Case study: a minibinder against a PKD domain-containing protein from Angustibacter

The target is a PKD domain-containing protein from the bacterium Angustibacter, and the sequence used here may be a single domain of it. PKD domains are compact folds built from beta strands. The binder is a minibinder of 82 residues. The structures and the verdicts on binding below were all computed; none was measured in a laboratory.

Target sequence: MTRALVQRAFRELHFAHPQVHVQPEGNVTLVNLPTYYEVRWPTAGFQPGEVATVRLLGRTVRVRPRAVSYTYRFGDGSRLGPTSDAGGPYPTGRVRHTYERTGDLPVSIEATYTGDYQLGGGNWEPIDVSVPITGDAVTVEVRQARARLEAASR
Starting binder sequence: METFRRRTSSGHPVTVTRDGDRLTIVVDFSDSPAELDELDPDSAIPSSLPGEGNRLVVELPVALVDRLPPFLAEPVIAALRR

The predicted pose of the binder on its target:
């Protein structure tokens, strides 16, 4: 069993595509309001940490994906990453973006996978390849709010 | 277009007008200053407000009511549920 054969099998895995979770919920935000982003993992495909079992040359090989970095594309030409930060919810998440113009913008996340493999219940060994996977874009609607003070008419 | 009236937890009159996906919210602070001095920078109301007076006027998408400061979020959400 060669490392190259395991690496080829790894590149052909159906990895889970990182989904964009947006707050405010409903994917509507405001100019100058921090918008929070978080990676979510669908059930389809192999997620980070989900062991895949493959048969190679009559042997059982276990493969365990890892996400090593993310790149966030915010739809206005800006990006964040590569970063190890998978984001988090409002108000504590660290992956935030503040838009300067209104619009309907495509937002996506690219995850870079590597992984480990195990032969016959032995030790886990690094695969030493990286596979970039870009999830489907979501539309974020950037709108405006206005606030002012005025005299009461009494 | 629909208009509702509520009060903040501090008793300030709140008028909520909904026109489709848009809200107009008016808060009357005539009796006392509100919690405006410590607005959350992550809220939909900026901490620096143009104009003068004791009536706060806010216009925002209805989808963002939960990003209003807490003293407004509760009465506005209650108004929208009827």
């Amino acid at each position: 069993m060669t490392r190259a054969l395991v690496q080829r099998a790894f590149r052909e895995l159906h990895f889970a595509h990182p989904q964009v979770h947006v707050q405010p919920e409903g994917n509507v935000t405001l100019v100058n309001l921090p918008t929070y982003y978080e990676v979510r993992w669908p059930t389809a495909g192999f997620q980070p940490g989900e062991v895949a079992t493959v048969r190679l040359l009559g042997r059982t090989v276990r493969v365990r994906p890892r996400a090593v970095s993310y790149t966030y594309r915010f739809g206005d030409g800006s990006r964040l990453g590569p970063t190890s930060d998978a984001g988090g919810p409002y108000p504590t998440g660290r992956v935030r973006h503040t838009y300067e113009r209104t619009g309907d913008l495509p937002v996506s996340i690219e995850a870079t996978y590597t992984g480990d493999y195990q032969l016959g219940g032995g030790n886990w060994e690094p695969i030493d390849v990286s596979v970039p996977i870009t999830g489907d874009a979501v539309t974020v609607e950037v709108r405006q709010a206005r606030a002012r003070l005025e005299a009461a008419s009494r | 277009m629909e208009t509702f009236r509520r009060r903040t937890s501090s008793g300030h009159p709140v008028t909520v007008t909904r026109d489709g996906d848009r809200l107009t919210i008016v808060v009357d602070f005539s009796d006392s200053p509100a919690e405006l001095d410590e607005l959350d920078p992550d809220s939909a109301i900026p901490s620096s407000l143009p104009g003068e007076g004791n009536r706060l006027v806010v216009e925002l998408p209805v989808a963002l009511v939960d990003r209003l400061p807490p003293f407004l979020a509760e009465p506005v959400i209650a108004a929208l549920r009827r």

The site has two parts. One is a target strand running from Arg143 to Glu150, followed by a loop of Ala151, Ala152 and Ser153. The other is formed by Pro24, Val28 to Pro34 and Tyr36, with Tyr90 and Arg96 nearby. In the starting model, binder strand residues 55 to 59 paired with the first part through backbone hydrogen bonds, helped by the preceding loop, residues 49 to 54. Binder residues Pro61, Ala63, Leu64 and Arg67 covered the second part. Each variant below was made from the template, meaning the best design up to that point.

The first variant carried two substitutions in the binder's pairing strand, Arg55 to Glu and Val58 to Glu. Arg55 made a backbone hydrogen bond and a salt bridge with the target's Glu150, while Val58 lightly touched Arg146 and Ala147. The pair is predicted to be strongly deleterious, and the template stood. The model no longer placed the binder dependably. A likely contributor is charge: Glu55 would put a negative group near the negative Glu150.

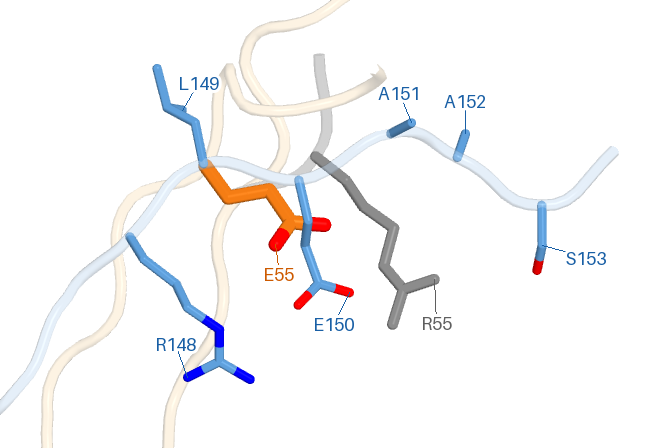
Arg55 to Glu, laid onto the earlier design's pose, with the old side chain in gray, the new one in orange and target residues Arg148 to Ser153 in blue. Throughout, dashed lines are the polar contacts of just the one model drawn; some don't hold up in repeat predictions, and the text doesn't count them.

Next, Arg55 was changed to Asn together with Glu59 to Ile. Glu59 sat further along the same strand, with a backbone hydrogen bond to the target's Arg146 and a salt bridge to Arg148. Predicted binding is weaker, so the template was kept. Both backbone bonds survived, but both salt bridges went, and Asn55 rested on Ala152 instead. The loss of paired charges probably mattered, though the two positions cannot be separated.

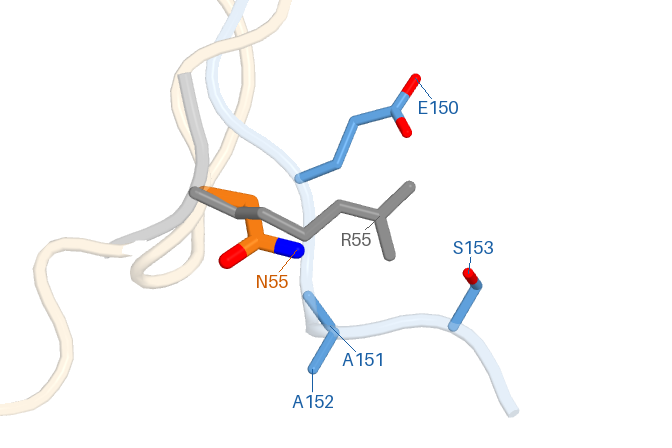
Arg55 to Asn, with target residues Glu150 to Ser153.

Another variant combined Ile45 to Tyr and Gly51 to Asn, both in binder loops. Ile45 only grazed the target's Ala147, and Gly51 only grazed Leu149. Predicted affinity is much lower, and the template did not change. With no reliable pose, there are no new contacts to read; the larger side chains may have been hard to fit in these close-lying loops.

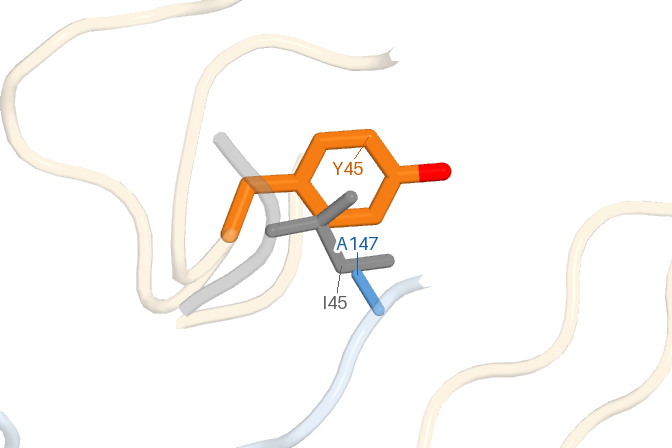
Ile45 to Tyr, with the target's Ala147.

Leu56 to Ile and Arg67 to Gln were then tried together. Leu56, in the pairing strand, lay against the target's Leu149, and Arg67 reached Pro24, Leu33 and Tyr90. The combination is predicted to diminish binding and was not carried forward. Ile56 made only slight contact with Arg148 and Leu149, while Gln67 kept Leu33 alone. Gln is shorter than Arg and uncharged, which may explain its smaller reach, but the share owed to each substitution is unknown.

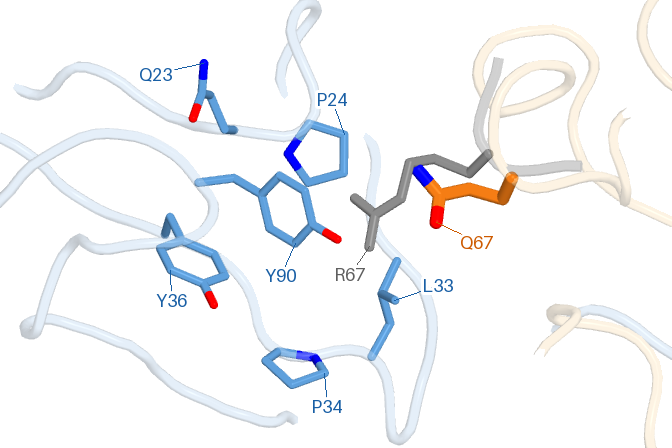
Arg67 to Gln, with target residues Gln23, Pro24, Leu33, Pro34, Tyr36 and Tyr90.

Arg67 was altered again, this time to Lys, alongside Pro46 to Ala. Pro46 was a loop residue in slight contact with the target's Ala147. This variant is predicted to be strongly deleterious, leaving the template in place. No dependable pose remained. Lys keeps the positive charge of Arg, so if position 67 contributed, charge alone was not enough there; the loss of Pro46 may equally be to blame.

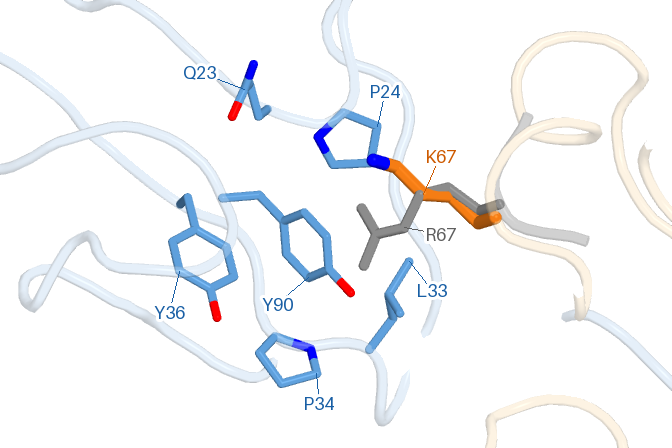
Arg67 to Lys, with target residues Gln23, Pro24, Leu33, Pro34, Tyr36 and Tyr90.

In the next variant, Ser43 became Ile and Gly53 became Tyr. Ser43 had brushed the target's Leu33, and Gly53 had brushed Leu149, Glu150 and Ala151. Predicted binding is weaker, and the template was retained, even though both new side chains found partners: Ile43 on Leu30, and Tyr53 on the same three residues Gly53 had touched. Meanwhile the binder's Pro50 lost its backbone hydrogen bond to Leu149 and its contact with Arg148. The bulk of Tyr53 may have shifted the loop, so that added surface did not repay what was lost.

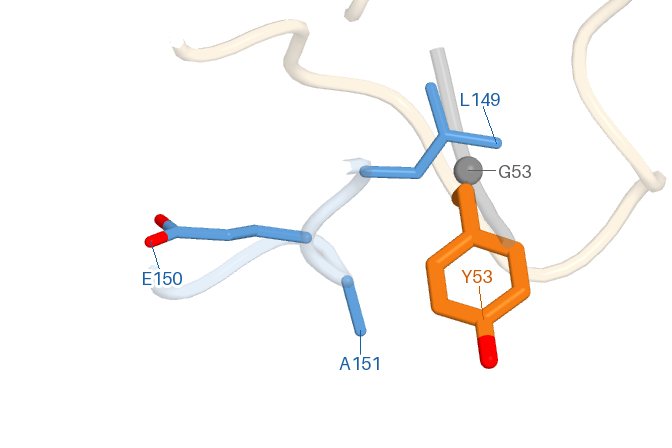
Gly53 to Tyr, with target residues Leu149, Glu150 and Ala151.

Two strand substitutions followed, Leu56 to Gln and Val58 to Phe. Leu56 covered the target's Leu149, and Val58 lightly touched Arg146 and Ala147. The verdict is strongly deleterious, with the template unchanged and the binder's placement lost. Polar Gln is a poor match for Leu149, and Phe is much larger than Val; either could be responsible.

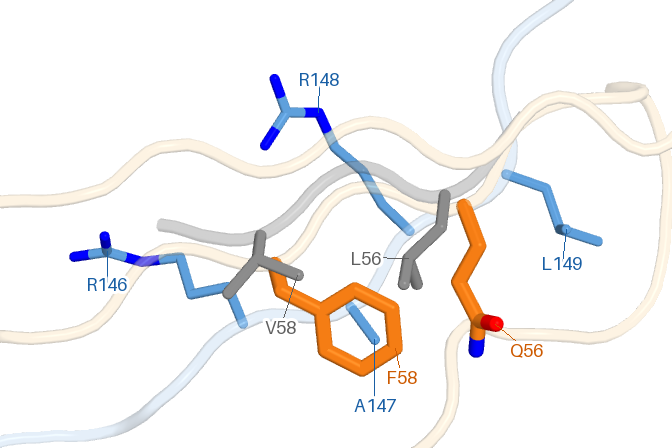
Leu56 to Gln and Val58 to Phe, with target residues Arg146 to Leu149.

Asp42 to Ser was paired with Val57 to Gly. Asp42, in a loop, slightly touched the target's Leu33, Pro34, Tyr36 and Tyr90. Val57 made a backbone hydrogen bond to Arg148 and covered Arg148 and Glu150 with its side chain. Predicted affinity is lower, and the design was set aside. Gly57 kept the backbone bond but, having no side chain, lost the rest; Ser42 touched only Leu33 and Tyr90. The missing Val side chain is a plausible cause, though not an isolated one.

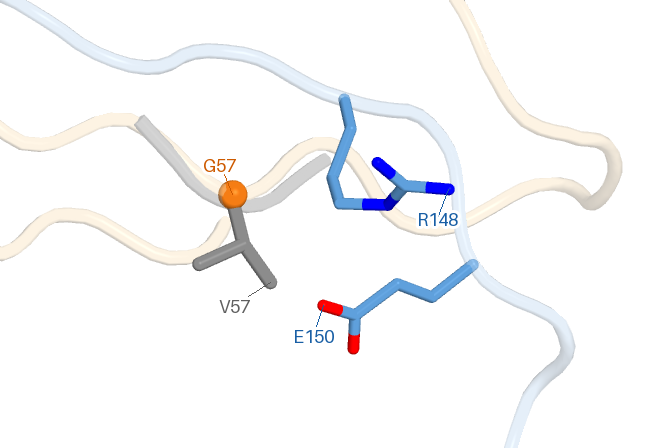
Val57 to Gly, with target residues Arg148 and Glu150.

A single substitution came next: Asn54 to Phe, in the loop just before the pairing strand. Asn54 had a backbone hydrogen bond to the target's Glu150. On its own, this change is predicted to be strongly deleterious, so the template held. The pose was no longer reliable, perhaps because a large aromatic group does not fit at this turn into the strand.

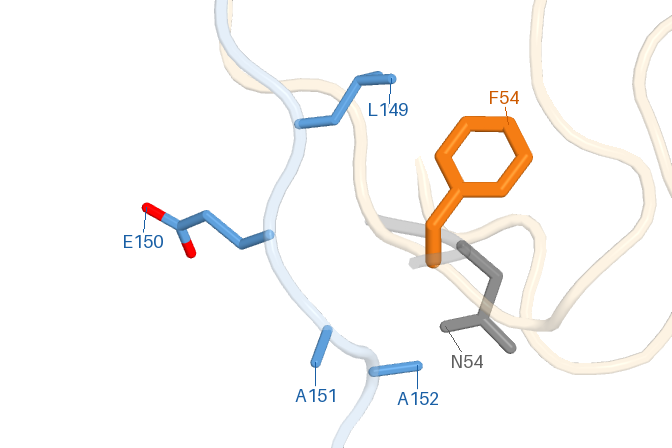
Asn54 to Phe, with target residues Leu149 to Ala152.

Its neighbor Gly53 was also changed alone, to Pro. Gly53 made slight contact with the target's Leu149, Glu150 and Ala151. Predicted binding is far weaker, and the template remained. Again the binder had no trustworthy placement. Pro is rigid where Gly is flexible, which may have spoiled the loop's shape.

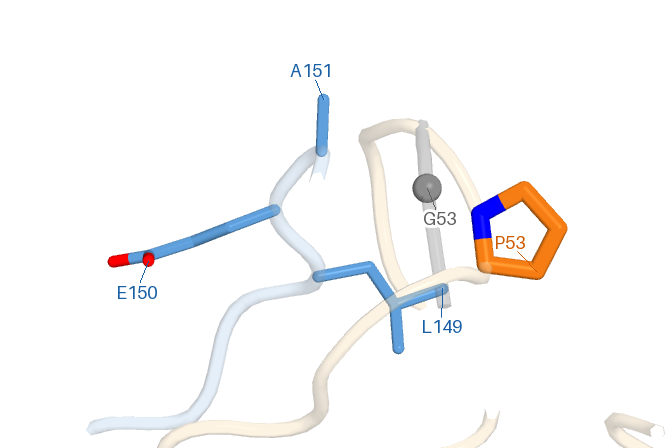
Gly53 to Pro, with target residues Leu149, Glu150 and Ala151.

Arg22 to Thr lay on a different binder strand, away from the target. Arg22 had no steady contact with it. The substitution is predicted to be beneficial and became part of the template. Thr22 did not touch the target either, and the model even lost the Glu59 salt bridge to Arg148 and Arg67's contact with Pro24. The contacts do not explain the gain.

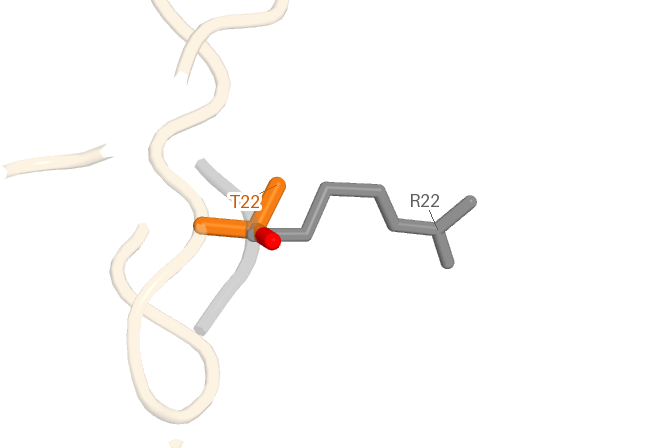
Arg22 to Thr, with no target residue close enough to be drawn.

On this new template, Ser32 was changed to Asp and Leu64 to Val. Ser32 had no steady contact, whereas Leu64 lay against the target's Pro24, Val28 and Leu30. The pair is predicted to boost binding, and both changes were carried forward. Val64 kept Pro24 and Leu30, while the binder's Ala63 took up Val28 and its Leu36 met Leu149. Val is smaller but still hydrophobic, so it can plausibly serve this greasy patch; how much each substitution gave is unknown.

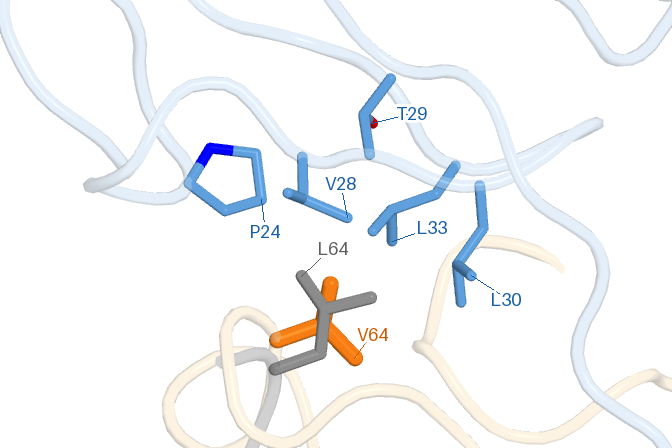
Leu64 to Val, with target residues Pro24, Val28, Thr29, Leu30 and Leu33.

Arg55 was revisited as Tyr, together with Pro61 to Ile. In the template, Arg55 bonded to the target's Glu150 through backbone and salt bridge and also lay against Ala152; Pro61 touched Val28, Leu30 and Arg143. Predicted affinity is much lower, and the template was unchanged. The pose was lost. Tyr cannot supply the positive charge that faced Glu150, a likely handicap, but the change at Pro61 may have contributed.

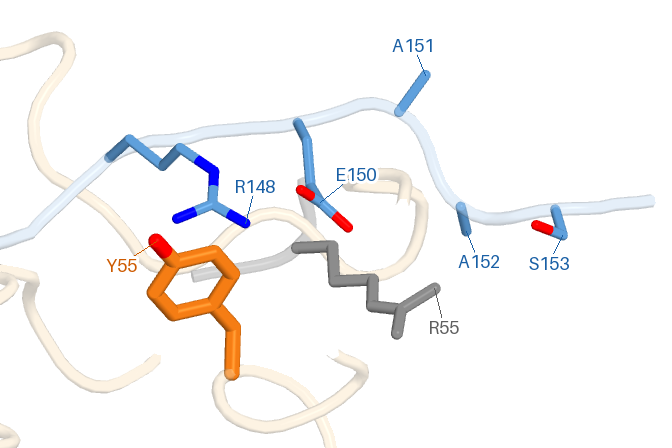
Arg55 to Tyr, laid onto the earlier design's pose, with target residues Arg148, Glu150, Ala151, Ala152 and Ser153.

Asp42 to Glu and Ile45 to Leu were made together. Asp42 rested on the target's Pro34, and Ile45 just touched Ala147. This variant is predicted to be beneficial and became the template. Glu42 kept Pro34 and added a salt bridge to Arg96, within reach perhaps because Glu is longer than Asp. Leu45 touched Ala147 as lightly as before, and Val64 gained Leu33.

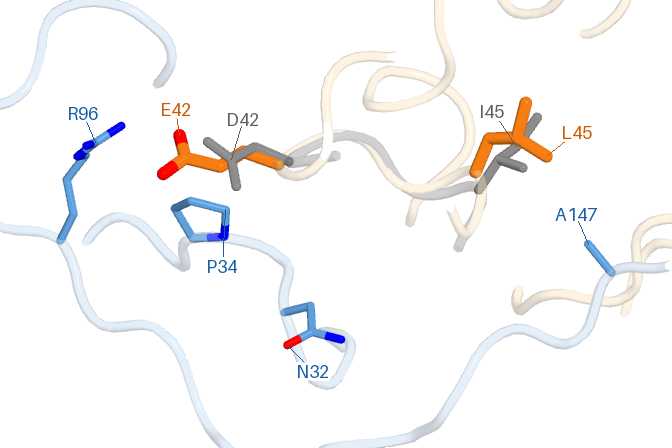
Asp42 to Glu and Ile45 to Leu, with target residues Asn32, Pro34, Arg96 and Ala147.

Glu42 was then returned to Asp, with Ser30 to Pro in a loop that did not steadily touch the target. Glu42 held Pro34 and Arg96. The result is predicted to be neutral, and the template was kept. Asp42 retained Pro34 but lost the salt bridge to Arg96, and Arg55 lost its own to Glu150. The Arg96 bridge therefore may add little, unless Ser30 to Pro offset its loss.

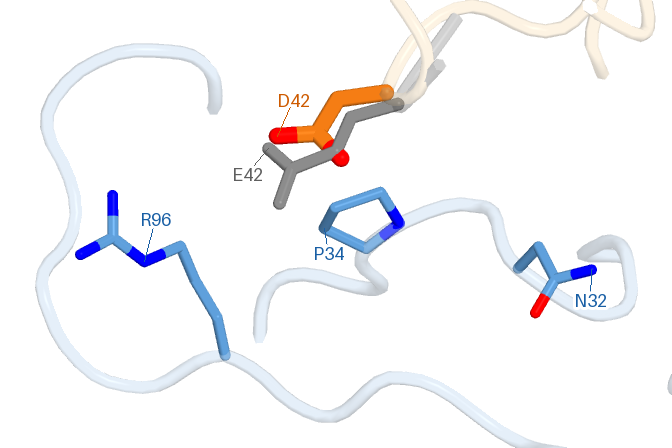
Glu42 to Asp, with target residues Asn32, Pro34 and Arg96.

Pro33 to Ala, tested alone, was another change in a loop without steady target contact. It too is predicted to make no real difference, and was not adopted. Ala33 made no contact; the model lost the Arg55 salt bridge to Glu150, yet the prediction barely moved.

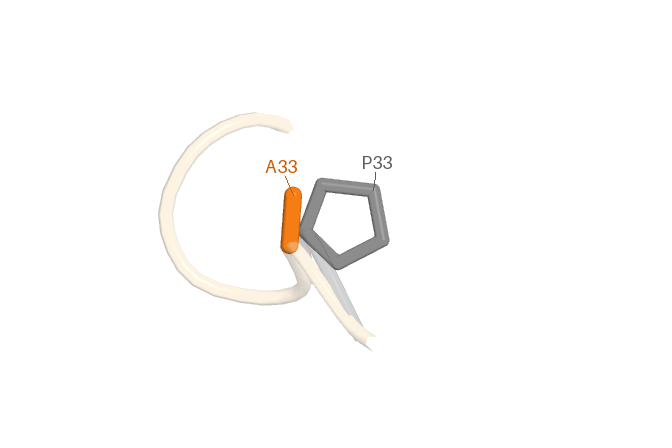
Pro33 to Ala, with no target residue close enough to be drawn.

Position 42 was changed once more, from Glu to Val, with nothing else altered. Glu42 rested on the target's Pro34 and paired with Arg96. Predicted binding is weaker, and the template stayed. Val42 had no steady contact, and the binder's Pro46 lost Ala145 and Ala147, though other hydrophobic contacts appeared. Losing a negative charge near Arg96 is a reasonable explanation.

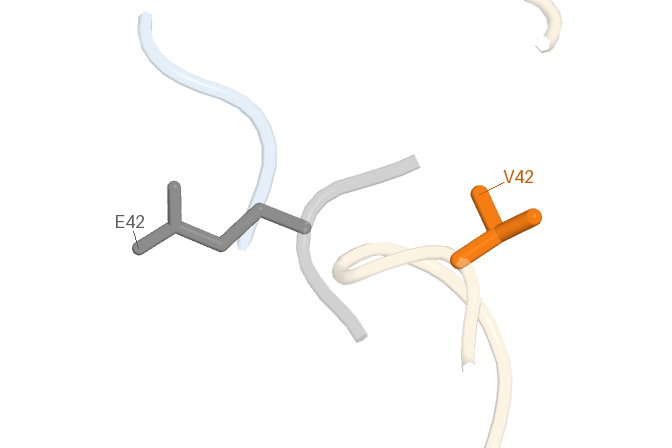
Glu42 to Val, with the old binder laid onto the new pose and no target residue close enough to be drawn.

The best design overall was thus the template carrying Arg22 to Thr, Ser32 to Asp, Asp42 to Glu, Ile45 to Leu and Leu64 to Val. Its predicted binding is far stronger than that of the starting design, and its modelled interface is confident.

Final binder sequence: METFRRRTSSGHPVTVTRDGDTLTIVVDFSDDPAELDELDPESALPSSLPGEGNRLVVELPVAVVDRLPPFLAEPVIAALRR

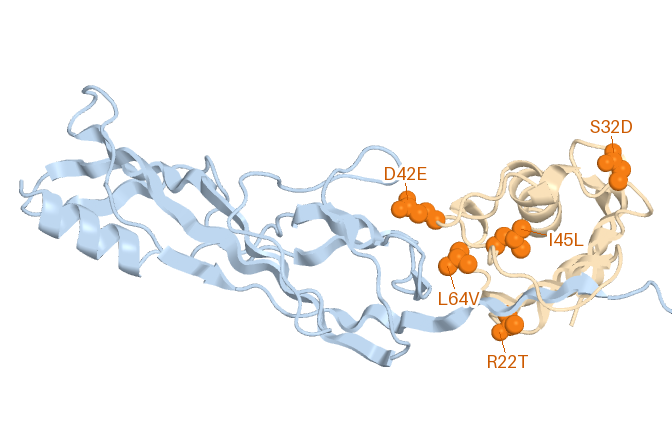
The whole final complex, with the target in pale blue, the binder in pale orange and the side chains that differ from the start as orange spheres.

For this target, the predictions favor a binder strand that pairs with the target's Arg143 to Glu150 strand and keeps its side chains suited to what they face. Position 55 favors Arg: Glu, Asn and Tyr all did worse, though always with a second change, and neutral variants without the modelled salt bridge suggest that the bridge is not the whole story. Positions 56, 57 and 58 favor the hydrophobic Leu, Val and Val, again judged only from paired changes. The loop before the strand needs a compact, flexible Gly53 and tolerates neither Pro there nor Phe at position 54; Tyr53 also fared poorly, in a pair.

Toward the target's Pro24 to Pro34 patch, a modest hydrophobic side chain such as Val64 appears suitable, and Arg67 is best left alone, since Gln and Lys each appeared in weaker pairs. Position 42 favors an acid near Arg96, with little to choose between Asp and Glu, and Val is best avoided. Pro46 and Pro61 are also safer kept, on the evidence of one paired variant each. Lastly, Arg22 to Thr shows that a residue away from the interface can matter to the prediction, for reasons the contacts do not reveal.